The target was an RNA-binding S4 domain-containing protein from Erythrobacteraceae.

Target sequence: MSECGDRGESLRIDRLLWMLRLAKSRSAAQEIVGSGHIRRNGIRVTRMSQPVCAGDVLTVPLGRAIRVIELASLPTRRGPALEAQSHYRELGSGGHIGETVTPALDDPDMRP

Starting minibinder sequence: HPYHDPYEDYAFELFERIRRAAEEGRNALAEAEYLYRFAERYGSPLYYYMLLELRKLIRRFRAQ

Here is the predicted structure of the unmutated complex.
Amino acid sequence: MSECGDRGESLRIDRLLWMLRLAKSRSAAQEIVGSGHIRRNGIRVTRMSQPVCAGDVLTVPLGRAIRVIELASLPTRRGPALEAQSHYRELGSGGHIGETVTPALDDPDMRP
Amino acid sequence: HPYHDPYEDYAFELFERIRRAAEEGRNALAEAEYLYRFAERYGSPLYYYMLLELRKLIRRFRAQ
């Protein structure tokens, strides 16, 4: 699922980051998007207004950490932290360059 | 010019070519395994989505 227009509601990525408490303010959310380092489903995000929808996987640099999340649903407000966390599943997180984190998927067919 | 990892852009260009090959029914196993080893050894969360998708593609290519 790479686009949202045919599948239901979408939300601007800058508002999403703020509502999910991944940015502490709306302007911080815009700075994070403007850095040019966010990817949506492997594709670099270039617009503050980039629509996102449920099922999208976002790679989000947040300070010293990079977070990889899958959206389960779209928030409708900036609520408490537990409400925000209910909207996404963390696929992985870690520090910048050089930190190794194994993806959460267990697939014995892909073992090295 | 903005800061970025020059390997990231190149890696994602190869990733897109591998995805396109799969969509077109072409087997890109060697390319997919190469990119998977690079991304895994590099160890950055920048590549987690790529690693997850490459695992699926490699499984598909090996079944051909």
């Amino acid at each position: 699922m790479s686009e949202c227009g045919d599948r239901g509601e979408s939300l601007r990525i800058d508002r999403l980051l703020w509502m999910l408490r991944l940015a502490k303010s709306r302007s911080a959310a815009q700075e994070i998007v403007g850095s040019g380092h966010i990817r949506r489903n492997g594709i670099r995000v270039t617009r503050m207004s980039q629509p996102v929808c449920a099922g999208d996987v976002l790679t989000v640099p947040l300070g010293r950490a990079i977070r990889v999340i899958e959206l389960a649903s779209l928030p409708t407000r900036r609520g408490p932290a537990l409400e925000a966390q209910s909207h996404y599943r963390e696929l992985g997180s870690g520090g910048h360059i050089g930190e190794t984190v194994t993806p959460a998927l267990d697939d014995p067919d892909m073992r090295p | 010019h903005p800061y970025h990892d020059p390997y990231e852009d190149y890696a994602f260009e190869l990733f897109e070519r591998i995805r396109r090959a799969a969509e077109e029914g072409r087997n890109a196993l060697a390319e997919a395994e190469y990119l998977y080893r690079f991304a895994e050894r590099y160890g950055s969360p920048l590549y987690y989505y790529m690693l997850l998708e490459l695992r699926k593609l490699i499984r598909r290519f090996r079944a051909q």

All structures and binding changes described here were computed by a model, and none was measured.

The first variant, Phe12Asp in the binder's first helix, was predicted to be strongly deleterious relative to the starting design, the initial reference. Phe12 had rested against the target's Arg39 and Gly42, whereas the variant could not be placed reliably. A negative charge near an arginine might seem attractive, but it apparently could not substitute for the broad aromatic ring.

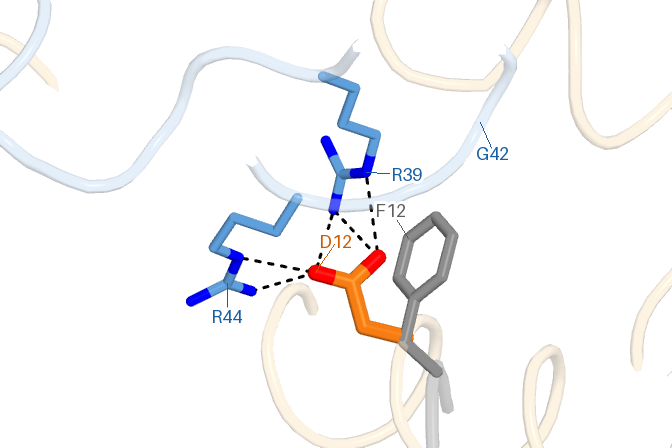
Phe12Asp near target Arg39, Gly42 and Arg44, with the old side chain gray, the new one orange and target residues blue. Dashes in these pictures mark polar contacts in a single prediction; the text goes by what most predictions agree on, which may be fewer bonds.

Asp9Gly, in the same helix, was predicted to impair binding. Asp9 had formed salt bridges with the target's Arg39 and Arg44. No dependable complex emerged with glycine, which both removes the charge and tends to destabilize helices, so either effect could have contributed.

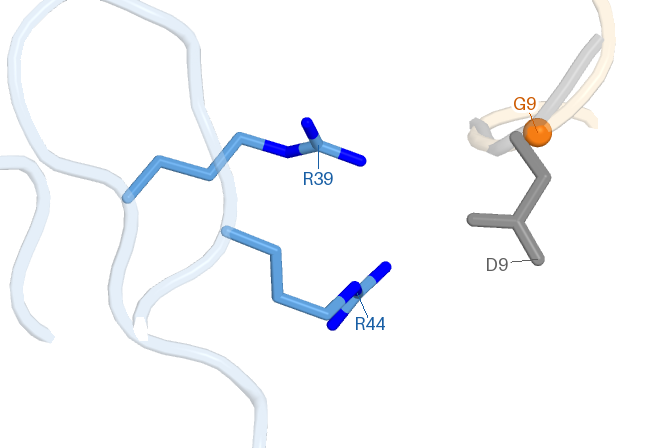
Asp9Gly laid onto the earlier design's pose, beside target Arg39 and Arg44.

In the third helix, Leu46Asp came out far behind in the prediction. Leu46 had made a hydrophobic contact with the target's Ile66, and the variant's placement was uncertain. The likely problem was the cost of stripping water from a carboxylate beside a nonpolar side chain.

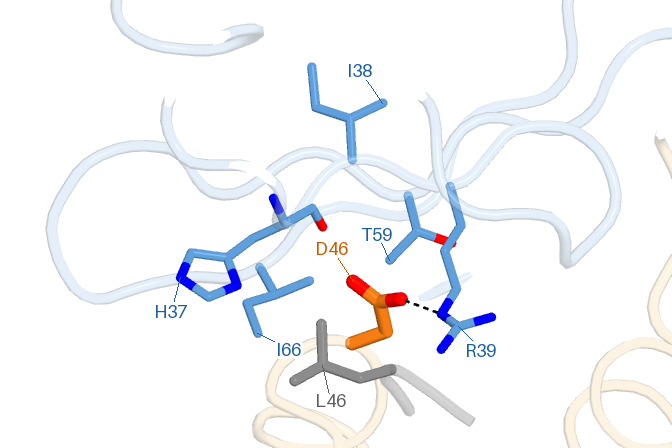
Leu46Asp with target Arg39, Thr59 and Ile66.

Tyr49Ser, a turn further along, was expected to reduce affinity sharply. The tyrosine had covered the target's Asn41, Gly42 and Val57, spanning a loop and a strand. The model found no convincing arrangement with serine, which was probably too small to fill that space.

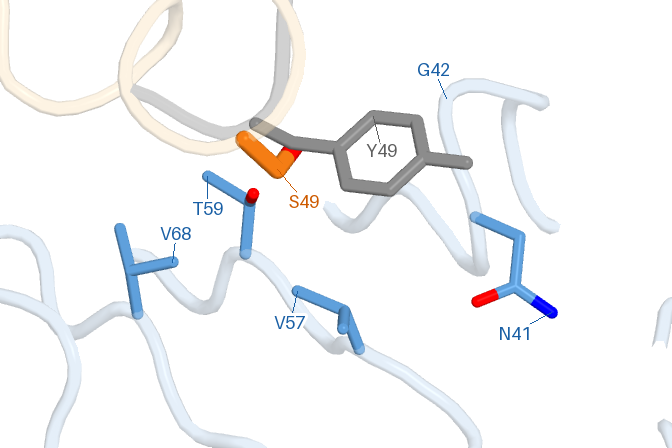
Tyr49Ser laid onto the earlier design's pose, near target Asn41, Gly42 and Val57.

Tyr10Arg, in the first helix, was predicted to improve binding and became the reference. Tyr10 had lacked a consistent partner, while the arginine lay against Leu105 in a target loop. The binder also shifted, bringing its Tyr34 against the same leucine. Arginine's long aliphatic stem can make nonpolar contacts, although the benefit may have come from the repositioning as a whole.

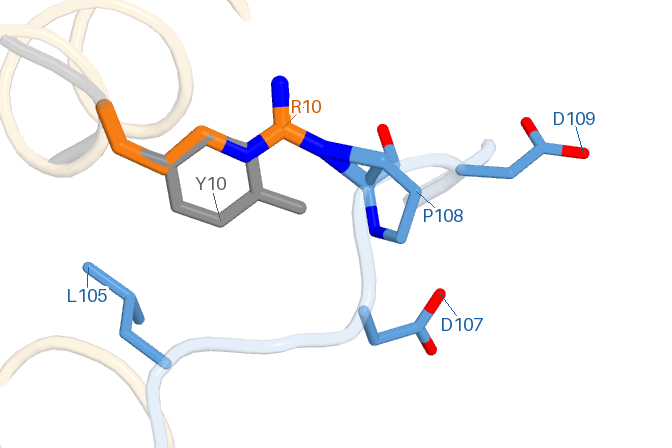
Tyr10Arg with the old binder laid onto the new pose, near target Leu105, Asp107 and Asp109.

The replacement Tyr3Met, in the binder's N-terminal loop, was predicted to be neutral and was not kept. Tyrosine had touched the target's His37 and Pro61; methionine retained Pro61 and exchanged His37 for Arg64 and Ile66. The flexible side chain seemed to trade one set of contacts for another of similar value.

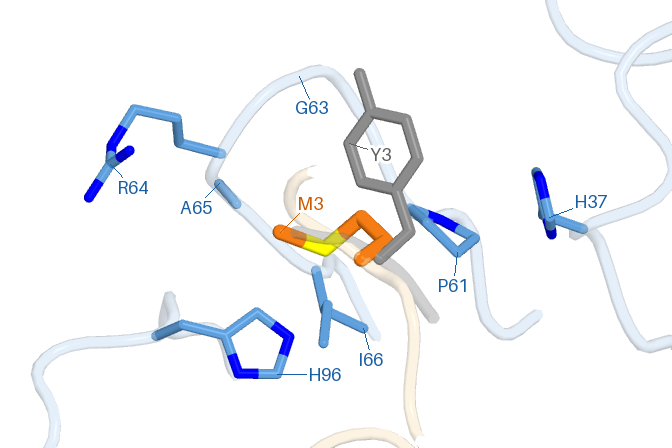
Tyr3Met among target His37, Pro61, Arg64 and Ile66.

Arg19Lys, in the first helix, left predicted binding about the same, so the reference stood. Arg19 had donated a hydrogen bond to the backbone of the target's Asn41, whereas lysine found no lasting contact. That bond probably added little, as is common when water can serve as an alternative partner.

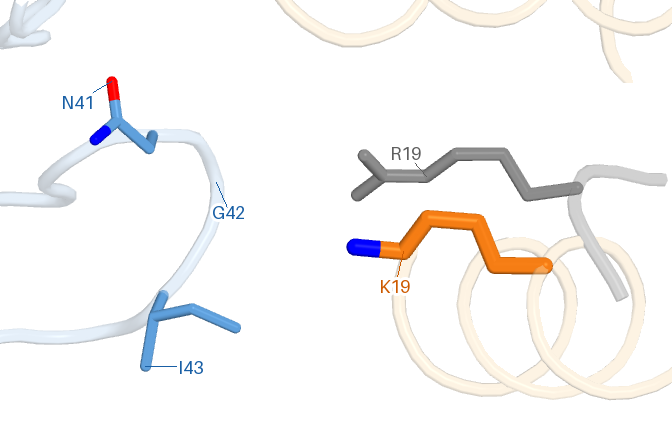
Arg19Lys beside target Asn41, Gly42 and Ile43.

Leu46His was predicted to be deleterious. Histidine still met the target's Ile66, as leucine had, so the contacts alone did not explain the decline. Together with the aspartate result, it suggested that this hydrophobic strand residue preferred a nonpolar neighbor.

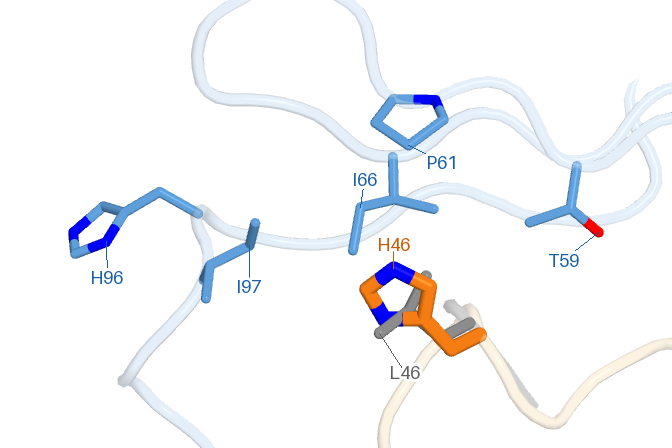
Leu46His with target Thr59, Pro61 and Ile66.

In the second helix, Arg41Leu came out level with the reference in the prediction and was set aside. Arginine had leaned on the target's Pro103, while leucine only grazed Val101 and Pro103. The binder's Tyr3 also lost its contact with target His37, and neither loosening appeared to matter much.

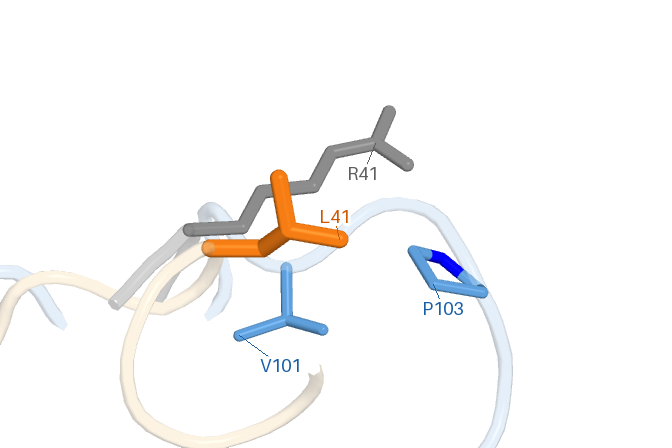
Arg41Leu near target Val101 and Pro103.

Tyr34Phe, also in the second helix, was expected to have little effect on affinity and was not adopted. Tyrosine had contacted the target's Leu105 and hydrogen-bonded to the backbone of Ala104. Lacking the hydroxyl, phenylalanine settled against target Met110 instead. Either the new contact compensated or the old ones had been worth little.

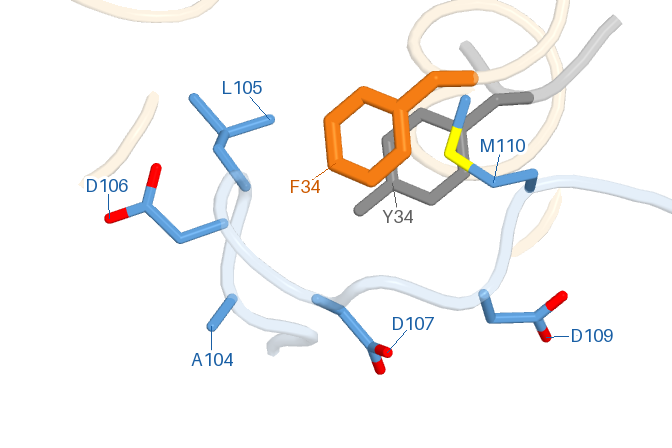
Tyr34Phe with target Ala104, Leu105 and Met110.

Glu8Tyr, in the first helix, came out behind in the prediction. Glutamate had formed salt bridges with the target's Arg39 and Arg44; tyrosine still lay against Arg39 and hydrogen-bonded to the Gly42 backbone, but offered no charge. Elsewhere, binder Asp9 lost its bridge to Arg44, binder Phe12 left Arg39, and binder Arg19 lost its bond to Asn41. New contacts from Tyr3 to target Ile66 and from Phe12 to target Ile43 apparently did not repay the disrupted charge pairing.

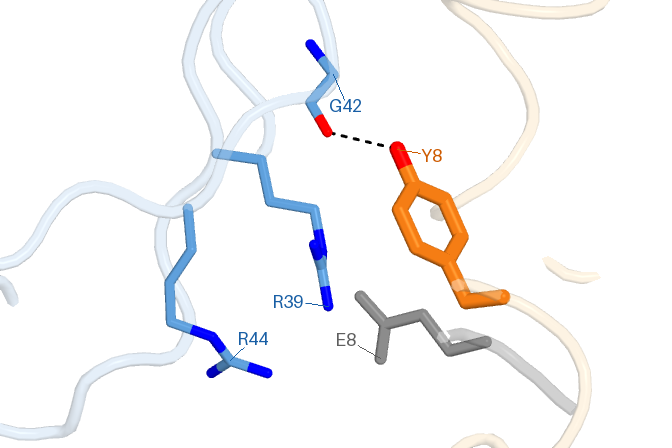
Glu8Tyr beside target Arg39, Gly42 and Arg44.

Pro45Thr, in the third helix, was predicted to be neutral, and proline was retained. It had sat against the target's Ile66 and Gly94, while threonine met Ile66 and Ser93. The binder shifted, and its Tyr48 gained a hydrogen bond to the backbone of target Leu91, with no evident net benefit.

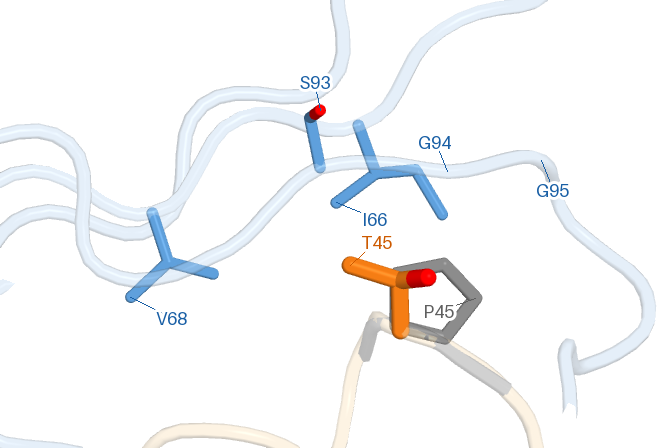
Pro45Thr with the old binder laid onto the new pose, near target Ile66, Ser93 and Gly94.

Tyr48Leu, in the same helix, was expected to enhance affinity, and it joined Tyr10Arg in the reference. Tyrosine had contacted the target's Val68 and Gly92; leucine kept Val68 and engaged Leu91 in place of the glycine. A compact aliphatic side chain plausibly fitted these two hydrophobic strand residues better than a ring with a polar tip.

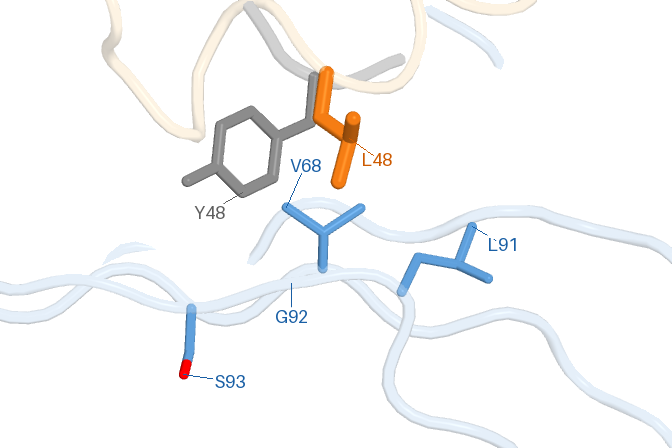
Tyr48Leu with target Val68, Leu91 and Gly92.

Next door, Tyr49Ile was predicted to impair binding severely. Isoleucine reached the same target residues, Asn41, Gly42 and Val57, but the binder's Asp9 lost its salt bridge to target Arg39. The contacts did not fully account for so large a decline. Since serine had also fared badly, the site probably needed tyrosine's length or flat ring, which hydrophobicity alone could not replace.

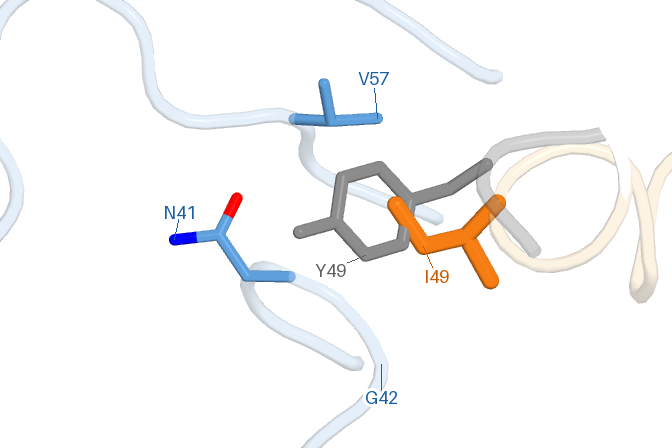
Tyr49Ile beside target Asn41, Gly42 and Val57.

Phe38Trp, in the second helix, made no appreciable difference to predicted binding and was not carried forward. Phenylalanine had touched the target's Leu105. Tryptophan additionally reached Thr102 and Pro103 and hydrogen-bonded to the Pro103 backbone. The cost of holding a target loop in place may have offset these additions.

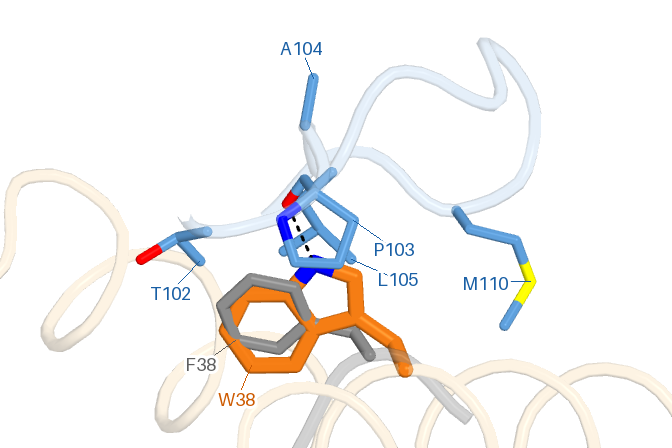
Phe38Trp with target Thr102, Pro103 and Leu105.

Tyr42Arg, a turn along that helix, was predicted to be beneficial, making Tyr10Arg/Tyr42Arg/Tyr48Leu the reference. Neither side chain engaged the target closely: tyrosine had brushed Gly98, and arginine skimmed His96 and Thr102. The binder's Tyr3, however, now lay against target Arg64 and hydrogen-bonded to its backbone. The gain may have been indirect, since the local contacts did not explain it.

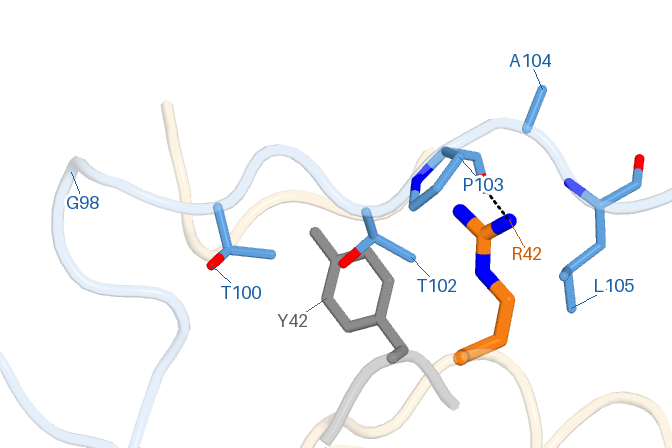
Tyr42Arg near target Gly98, Thr100 and Thr102.

Phe12Gln was expected to reduce affinity greatly. Like phenylalanine, glutamine contacted the target's Arg39, and it replaced the ring's packing against Gly42 with a backbone hydrogen bond. Binder Tyr7 gained a contact with target Leu105, but the binder lost Glu8's salt bridge to Arg44, Arg19's bond to Asn41 and Tyr3's packing against Arg64. As with aspartate, a polar group seemed a poor substitute for a ring that may also have steadied the surrounding interface.

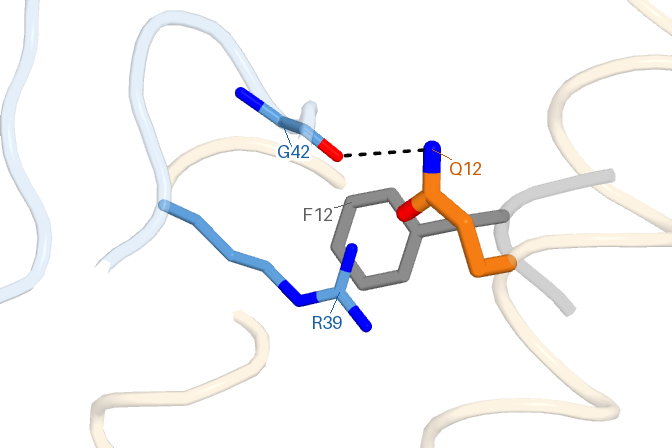
Phe12Gln beside target Arg39 and Gly42.

Tyr34Arg was predicted to be neutral, leaving the reference unchanged. In that reference, Tyr34 lay against the target's Asp109 and Met110 and hydrogen-bonded to the Met110 backbone. Arginine held no persistent contact, but other binder residues may have compensated: Tyr7 met target Pro112, Leu14 met Met110, and Arg10 bonded to the Asp109 backbone.

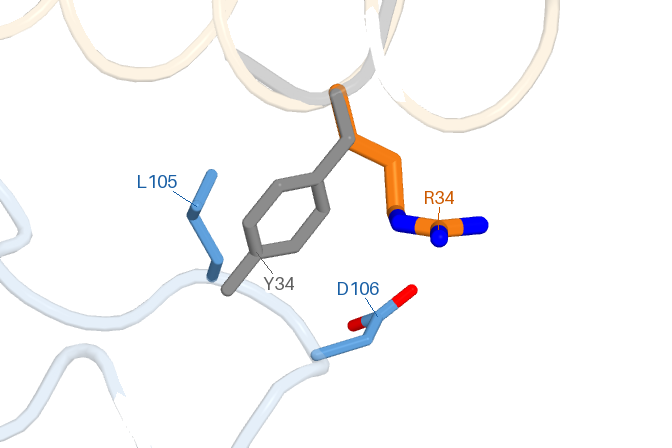
Tyr34Arg with the old binder laid onto the new pose, near target Leu105 and Asp106.

Tyr34Val came out about even in the prediction and was not kept. Valine gave up tyrosine's contacts with the target's Asp109 and Met110 and made only a glancing approach to Asp107. With aromatic, charged and small branched replacements all tolerated, binder position 34 appeared to contribute little that was specific.

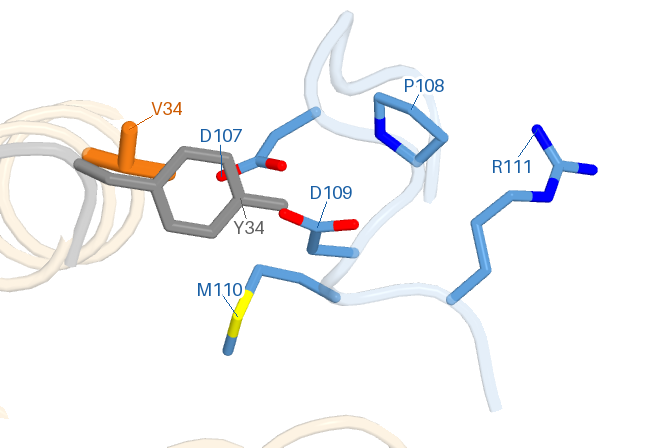
Tyr34Val with target Asp107, Asp109 and Met110.

The best design of the series was Tyr10Arg/Tyr42Arg/Tyr48Leu, which came out far ahead of the start in the prediction and had a confidently modelled interface.

Final sequence: HPYHDPYEDRAFELFERIRRAAEEGRNALAEAEYLYRFAERRGSPLYLYMLLELRKLIRRFRAQ

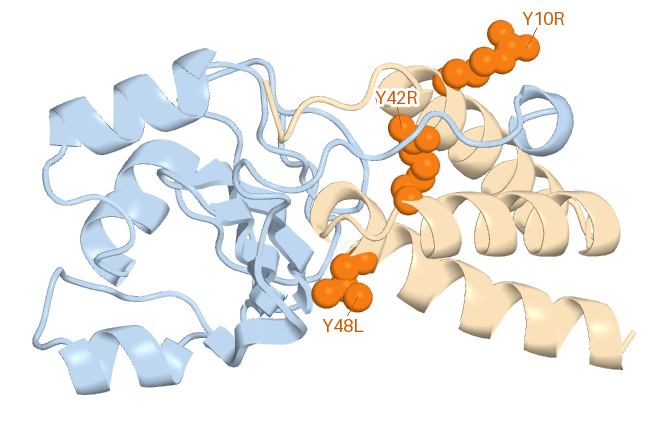
The whole final complex, with the target pale blue, the binder pale orange and the side chains that differ from the start as orange spheres.

The predictions favored a binder that held two neighboring parts of this target. At the target loop carrying Arg39, Gly42 and Arg44, they favored acidic side chains at binder positions 8 and 9, phenylalanine at 12, and tyrosine at 49 reaching across to target Val57. On the target's hydrophobic strands, they favored aliphatic side chains, with binder Leu46 against Ile66 and binder Leu48 against Val68 and Leu91. Arginine was preferred to tyrosine at binder positions 10 and 42, although neither arginine was a main contact in the final complex, so their roles remained uncertain.

Binder positions 3, 19, 34, 38, 41 and 45 tolerated the replacements tried, and extra contacts there brought no predicted gain. The changes to avoid, according to the predictions, were removing the negative charge at 8 or 9, putting a polar or charged side chain at 46, and above all giving up the aromatic ring at 12 or 49, even for a residue that touched the same partners.